Substitutions in a minibinder for 7,8-dihydroneopterin aldolase

The target is 7,8-dihydroneopterin aldolase from Flavobacteriaceae.

Target sequence: MGKIILKNVRCYSFHGCLKEESIVGSDYLVNLKVWGDLKKSASSDELADTIDYVLLNHIIKTEMSKPSKLLETVAQRINEKIFQKEPRVTKSVVTITKVCPPINGDVEGVSVKLKKKRDSKF

Starting binder sequence: NNNSSESPAYRKLQRKRSKKQIRILFKLVLGEGVDGQKLLDQFLGDPKGMIEWIKSVEVSPKKQIYKNQLVRLMRKLSRLL

Computed backbone of the complex, before any changes:
Amino acid sequence: MGKIILKNVRCYSFHGCLKEESIVGSDYLVNLKVWGDLKKSASSDELADTIDYVLLNHIIKTEMSKPSKLLETVAQRINEKIFQKEPRVTKSVVTITKVCPPINGDVEGVSVKLKKKRDSKF
Amino acid sequence: NNNSSESPAYRKLQRKRSKKQIRILFKLVLGEGVDGQKLLDQFLGDPKGMIEWIKSVEVSPKKQIYKNQLVRLMRKLSRLL
């Protein structure tokens, strides 16, 4: 069982509950960890046998480009798309951080983390 | 967040995006009638002075969250200059 990590994928997106967030936008950092069996691809050296991190980056960029009110909504979409498009993934953990959020208090960022495991077939 | 180790192209994009956010937030915080680009230019010429000035501006409770965001972005951009 192996793990693929995308660290600090940079997105500029328009998520949030406040009307002005759809105008101003924010920098986001997306961190992704996916688990799956990498033994076959490690032996074969074939792209078709691995969990393609180019696909994972594309999923993140695409889903982050679709505004939502809640970050967990986007995180759930990312996890669902990963499981749909890459059957070899058995676990996925998405962390979305909104940088410089419009909130009271001295807060550098707000993060939502969501985990998904592939369900048993039985 | 250690974004300072990024490529020159990314840092240029980051600065451009921060400048756009700051222009819009100047108008949101101070009123739609202000010239956001002129205020951005003043900020780039005197970052410390403009940050302290914005912090001193009294705003309605509704605008306070955007003033806080503006100050954070001005500080962030000043570190990239």

Every structure and binding outcome here is computed, and nothing has been measured.

Design 1 makes Gln21Tyr/Leu28Lys in helix 1 of the parent, meaning the best binder so far. Gln21 touches target Tyr12 and Val24 and hydrogen-bonds to the Gly25 backbone, while Leu28 touches target Glu20. Would this pair hurt the binder's grip?

Prediction: Yes, it would greatly weaken binding. No reliable bound structure emerges. Tyrosine may fit poorly where glutamine reaches the backbone, but either substitution could be responsible.

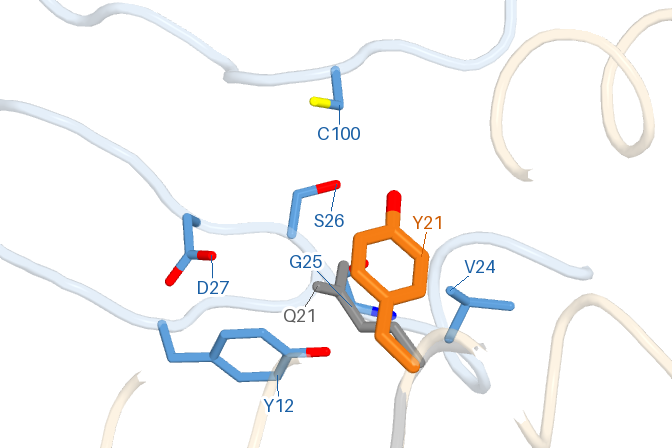
Gln21Tyr overlaid on the parent's pose near target Tyr12, Val24 and Gly25, with the old side chain gray, the new orange and target residues blue. Here and below, any dashes link polar atoms that lie close in one sampled model; the text goes by what most predictions agree on, which may be fewer bonds.

Design 2 makes Gln69Leu/Lys76Tyr in helix 4. Gln69 hydrogen-bonds to the target's Cys100 backbone and rests on its Pro101 and Pro102, while Lys76 forms a salt bridge with target Asp27. Is this likely to hurt the interaction?

Prediction: Yes, it likely hurts it badly. The binder cannot be placed with confidence, perhaps because leucine cannot supply that hydrogen bond, nor tyrosine the charge.

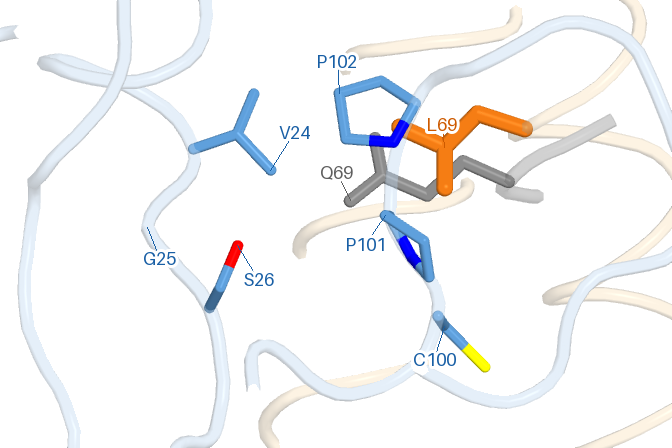
Gln69Leu beside target Cys100, Pro101 and Pro102.

Design 3 makes Arg72Pro in helix 4. Arg72 touches target Cys100 and Val107 and hydrogen-bonds to the target backbone at Pro101, Ile103, Gly105 and Val107. Is proline likely to make the binder stickier?

Prediction: No, likely unchanged, so the parent stays. Pro72 keeps only the Cys100 contact, and binder Ile65 gains one with target Asn104. The contacts do not explain why losing those bonds, with a residue that usually strains helices, costs so little.

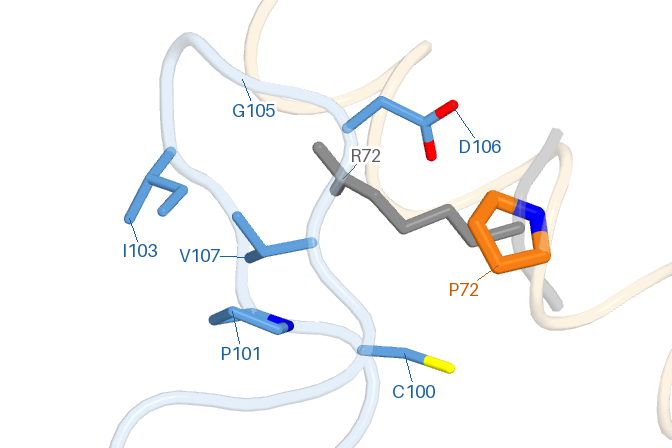
Arg72Pro beside target Cys100, Pro101, Ile103, Gly105 and Val107.

Design 4 makes Glu6Tyr/Ile65Phe. Glu6, in a binder loop, forms a salt bridge with target Arg10, and Ile65 in helix 4 lies against target Leu18, Pro102 and Ile103. Would these substitutions loosen the binder's grip?

Prediction: Yes, they would weaken binding sharply, leaving no dependable pose. The lost charge or crowding by the phenylalanine ring could be the cause.

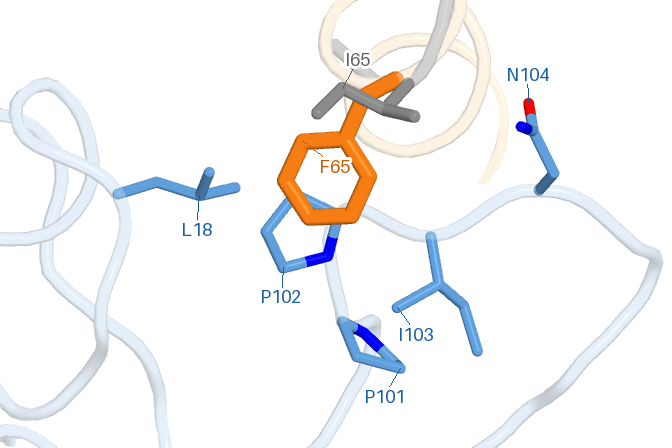
Ile65Phe overlaid on the parent's pose near target Leu18, Pro102 and Ile103.

Design 5 makes Gln69Asp/Arg72Lys. Both original helix 4 residues hydrogen-bond to the backbone of the target loop spanning Cys100 to Val107. Is the interaction likely to suffer?

Prediction: Yes, it likely suffers severely, and no convincing complex forms. Since proline is tolerated at 72, suspicion falls on Asp69, whose shorter, charged side chain cannot donate a hydrogen bond.

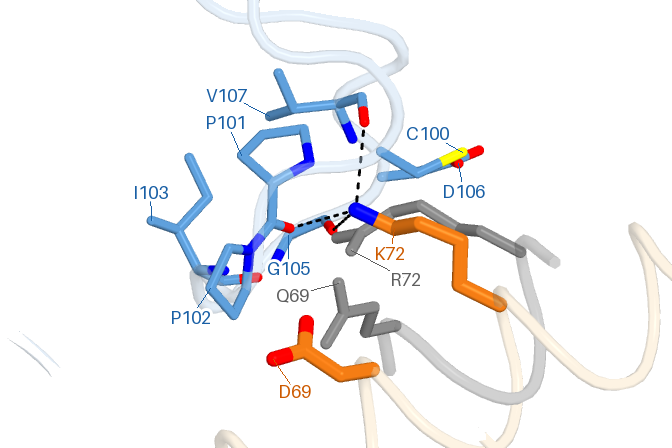
Gln69Asp/Arg72Lys beside target Cys100, Pro101, Pro102 and Val107.

Design 6 makes Arg17Lys/Asn68Asp. Arg17 in helix 1 leans on target Tyr12, and Asn68 in helix 4 hydrogen-bonds to the target's Ile103 backbone. Is the binder likely to become stickier?

Prediction: No, likely far less sticky, and its placement becomes uncertain. Aspartate may be unwelcome beside backbone oxygens, although the substitutions are not tested apart.

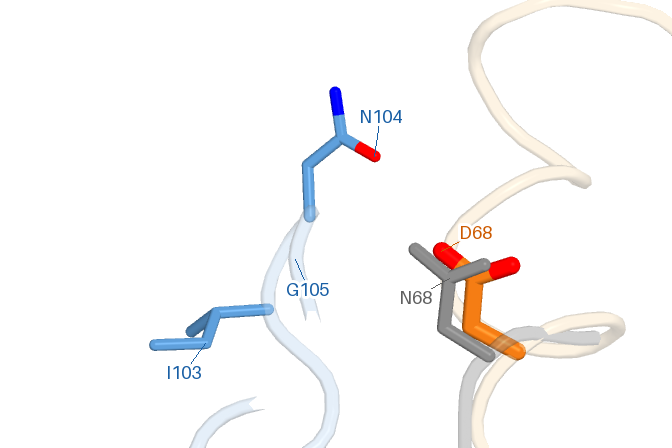
Asn68Asp beside target Ile103, Asn104 and Gly105.

Design 7 makes Tyr66Phe in helix 4. Tyr66 sits against target Leu18, Glu20 and Pro102 and hydrogen-bonds to that glutamate. Would removing its hydroxyl hurt the binder's grip?

Prediction: No, it would improve it, and this design becomes the parent. Phe66 keeps the same neighbors without the hydrogen bond, and binder Ile65 picks up target Asn104. Burying a hydroxyl in this partly hydrophobic patch may cost more than the bond repays.

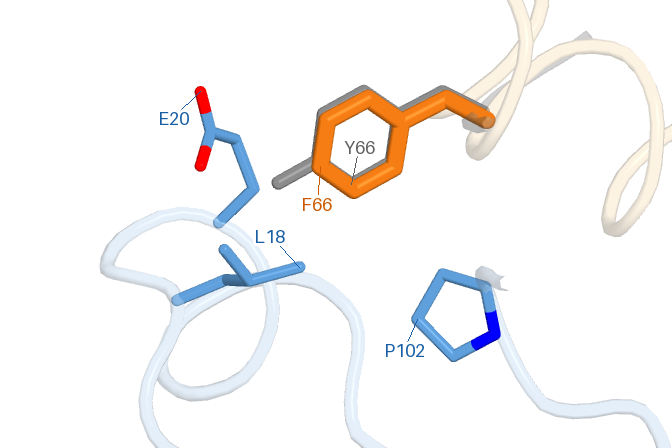
Tyr66Phe among target Leu18, Glu20 and Pro102.

Design 8 makes Arg72Tyr. In this parent, Arg72 touches target Cys100, Asp106 and Val107, with a salt bridge to the aspartate and a hydrogen bond to the valine backbone. Is tyrosine likely to hurt the interaction?

Prediction: Yes, it likely hurts it. Tyr72 retains only Cys100, while binder Asn68 loses its bond to target Ile103 and binder Leu73 leaves Cys100. Given the proline result, a bulky ring disturbing its neighbors seems a better explanation than the missing arginine alone.

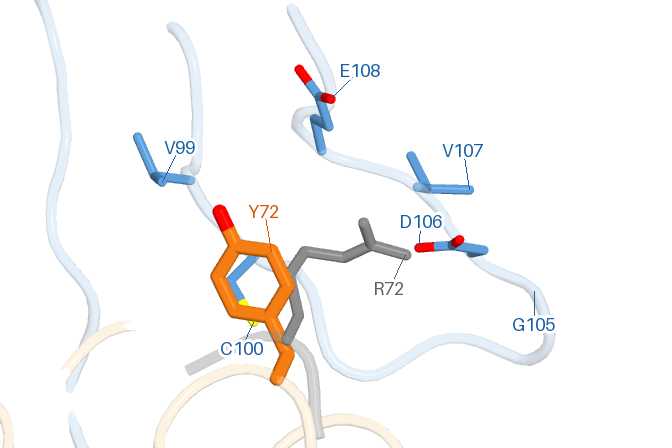
Arg72Tyr near target Cys100, Asp106 and Val107.

Design 9 makes Lys20Arg/Ile65Leu. Lys20 in helix 1 has no consistent partner, while Ile65 touches target Pro102, Ile103 and Asn104. Is this pair likely to make the binder stickier?

Prediction: Yes, likely stickier, and both substitutions carry forward. Arg20 hydrogen-bonds to target Tyr12 and the backbone of Ile23 and Val24, while Leu65 keeps the isoleucine's contacts. Binder Lys62 gains a salt bridge to target Glu20, though Gln21 loses a bond to target Tyr12 and Arg72 stops resting on target Asp106. Arginine's broad hydrogen-bonding head is the likelier contributor.

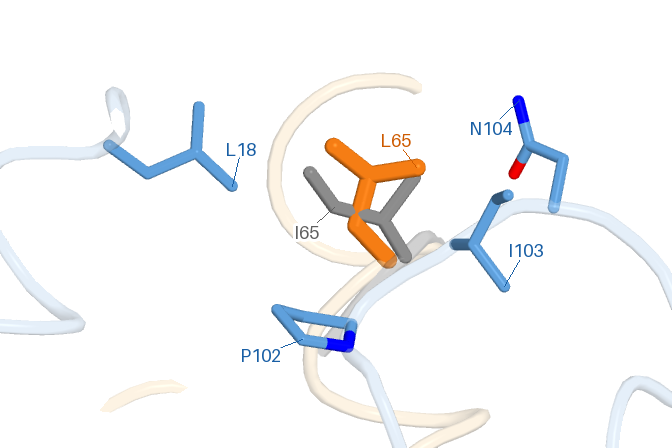
Ile65Leu beside target Pro102, Ile103 and Asn104.

Design 10 makes Lys62Tyr/Gln64Asn in helix 4. Lys62 pairs with target Glu20, and Gln64 only grazes target Asn104. Would this variant hurt the binder's grip?

Prediction: No, it would improve it, making this the new parent. Tyr62 lies against target Leu18 and Glu20 and hydrogen-bonds to the latter, while Asn64 hydrogen-bonds to target Asn104. The ring's added surface, the shorter amide's fit, or both may help.

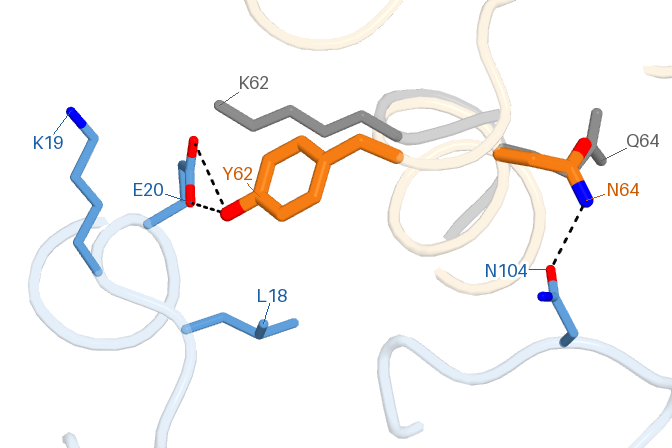
Lys62Tyr/Gln64Asn near target Leu18, Glu20 and Asn104.

Design 11 makes Arg17Trp, where the helix 1 arginine rests on target Tyr12. Is that likely to harm the interaction?

Prediction: Yes, it likely does. Trp17 still touches Tyr12, and binder Ile24 and Lys76 gain contacts with target Val24 and Val99, respectively. However, Asn68 loses its bond to the target's Ile103 backbone, suggesting that the large ring shifts how the binder sits.

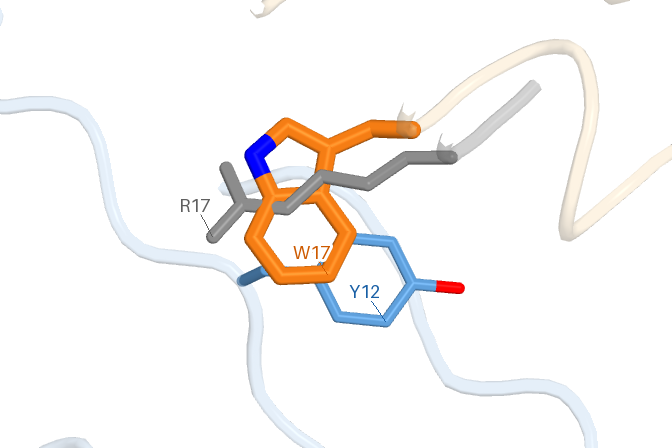
Arg17Trp beside target Tyr12.

Design 12 makes Ile24Tyr/Phe66Tyr. Ile24 in helix 1 brushes target Ile23 and Val24, and Phe66 contacts target Leu18, Glu20 and Pro102. Are these tyrosines likely to make the binder stickier?

Prediction: No, likely less sticky. Tyr24 settles against target Ile23 and Val24, and Tyr66 adds hydrogen bonds to target Glu20 and the Glu21 backbone, but binder Arg20 loses its bond to Ile23. The result fits a preference for phenylalanine at 66, though Tyr24 may share the blame.

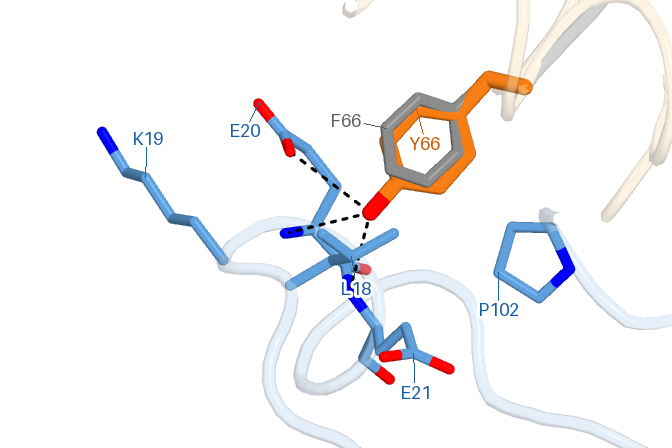
Phe66Tyr among target Leu18, Glu20, Glu21 and Pro102.

Design 13 makes Leu28Ile/Leu73Ile. Leu28 in helix 1 touches target Glu20, and Leu73 in helix 4 touches target Cys100. Would these substitutions weaken the binder's grip?

Prediction: No, they would improve it, and both are kept. Each isoleucine has the same partner as before, while binder Tyr10 loses a hydrogen bond to target Arg10. These contacts do not account for the gain.

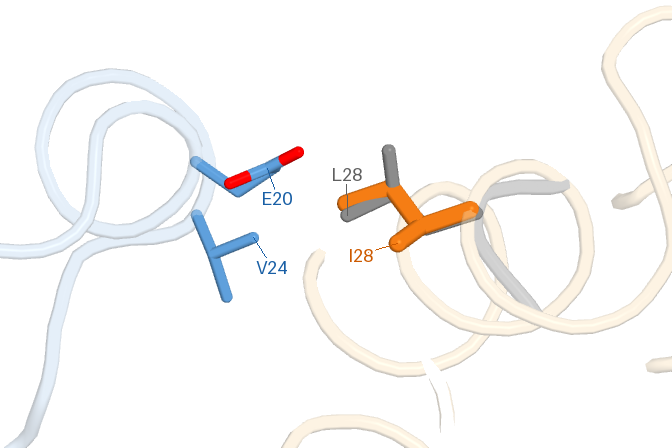
Leu28Ile near target Glu20 and Val24.

Design 14 makes Leu65Ala, where the helix 4 leucine lies on target Pro102 and Ile103. Is alanine likely to hurt the interaction?

Prediction: No, the interaction probably stays the same, and the parent keeps leucine. Ala65 holds both contacts, and its backbone hydrogen-bonds to target Ile103 and Asn104. The backbone of binder Pro61 also bonds to Asn104. A closer approach may offset the smaller side chain.

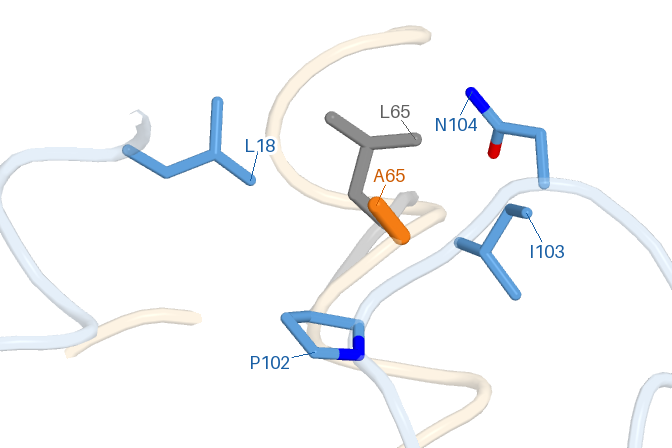
Leu65Ala beside target Pro102, Ile103 and Asn104.

Design 15 makes Phe66Asn/Asn68His in helix 4. Phe66 touches target Leu18, Glu20 and Pro102, while Asn68 hydrogen-bonds to target Asn104 and the Ile103 backbone. Is this binder likely to be stickier?

Prediction: No, likely much less sticky, with no trustworthy bound arrangement. Asparagine probably covers the hydrophobic patch poorly, and histidine may not reproduce the amide's bonds.

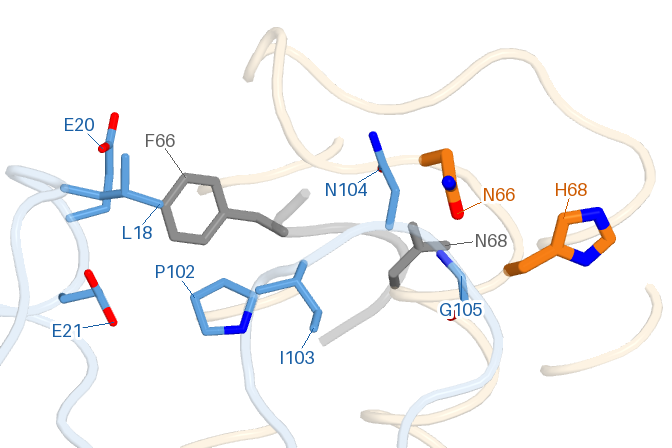
Phe66Asn/Asn68His overlaid on the parent's pose near target Leu18, Pro102, Ile103 and Asn104.

Design 16 makes Arg17Leu/Arg72Val. Arg17 touches target Tyr12, while Arg72 lies along the target's Cys100 to Val107 loop and hydrogen-bonds to its backbone. Would this variant hurt the binder's grip?

Prediction: Yes, it would weaken binding. Leu17 keeps Tyr12, and Val72 touches target Cys100 and Asp106 without the backbone bonds. Binder Arg75 gains a salt bridge to target Asp106, while Lys76 loses its own to target Asp27. The lost bonds may matter in this parent, but the tolerance of Pro72 earlier leaves the cause open.

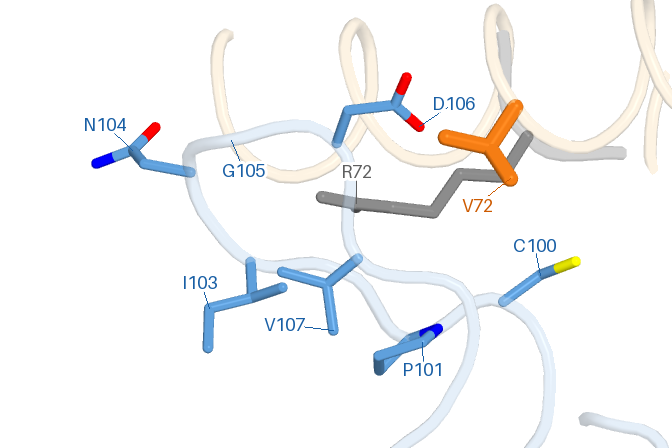
Arg72Val near target Cys100, Asp106 and Val107.

Design 17 makes Tyr10Glu/Leu65Ile. Tyr10 in helix 1 rests on target Arg10, and Leu65 on target Pro102 and Ile103. Is this pair likely to make the binder stickier?

Prediction: No, likely unchanged, so the parent stays. Glu10 hardly reaches target Arg10, while Ile65 keeps the leucine's partners and adds target Asn104. Both substitutions seem tolerated, unless their effects cancel.

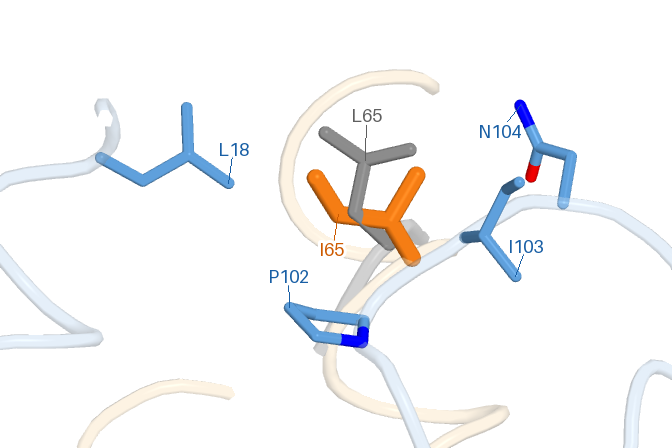
Leu65Ile beside target Pro102, Ile103 and Asn104.

The best binder overall is design 13, carrying Lys20Arg/Leu28Ile/Lys62Tyr/Gln64Asn/Ile65Leu/Tyr66Phe/Leu73Ile. It has a confidently modelled interface and is predicted to bind far better than the start.

Final binder sequence: NNNSSESPAYRKLQRKRSKRQIRILFKIVLGEGVDGQKLLDQFLGDPKGMIEWIKSVEVSPYKNLFKNQLVRIMRKLSRLL

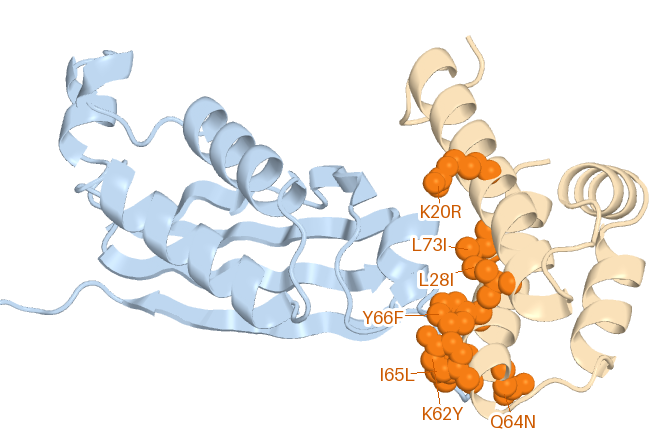
The whole final complex, with the target pale blue, the binder pale orange and side chains that differ from the start as orange spheres.

The predictions favor a helix 4 that combines hydrogen bonds to the target's Cys100 to Val107 loop with hydrophobic cover for its Leu18 and Pro102. On the binder, that means phenylalanine at 66, the only gain isolated by a single substitution, and neutral amides at 64, 68 and 69. Tyr62 meets target Glu20, Ile73 meets target Cys100, and Lys76 pairs with target Asp27. Arginine suits 72, although proline matches it in the starting binder, and 65 accepts leucine, isoleucine or alanine.

In helix 1, the predictions favor Arg17, Arg20 and Gln21 around target Tyr12 and Val24, with Ile28 against target Glu20. They disfavor tryptophan at 17 and tyrosine at 66 or 72. On the less certain evidence of paired substitutions, they also argue against an aromatic ring at 65, removing the ring at 66, giving up the salt bridges at 6 and 76, and replacing the amides at 21, 68 and 69.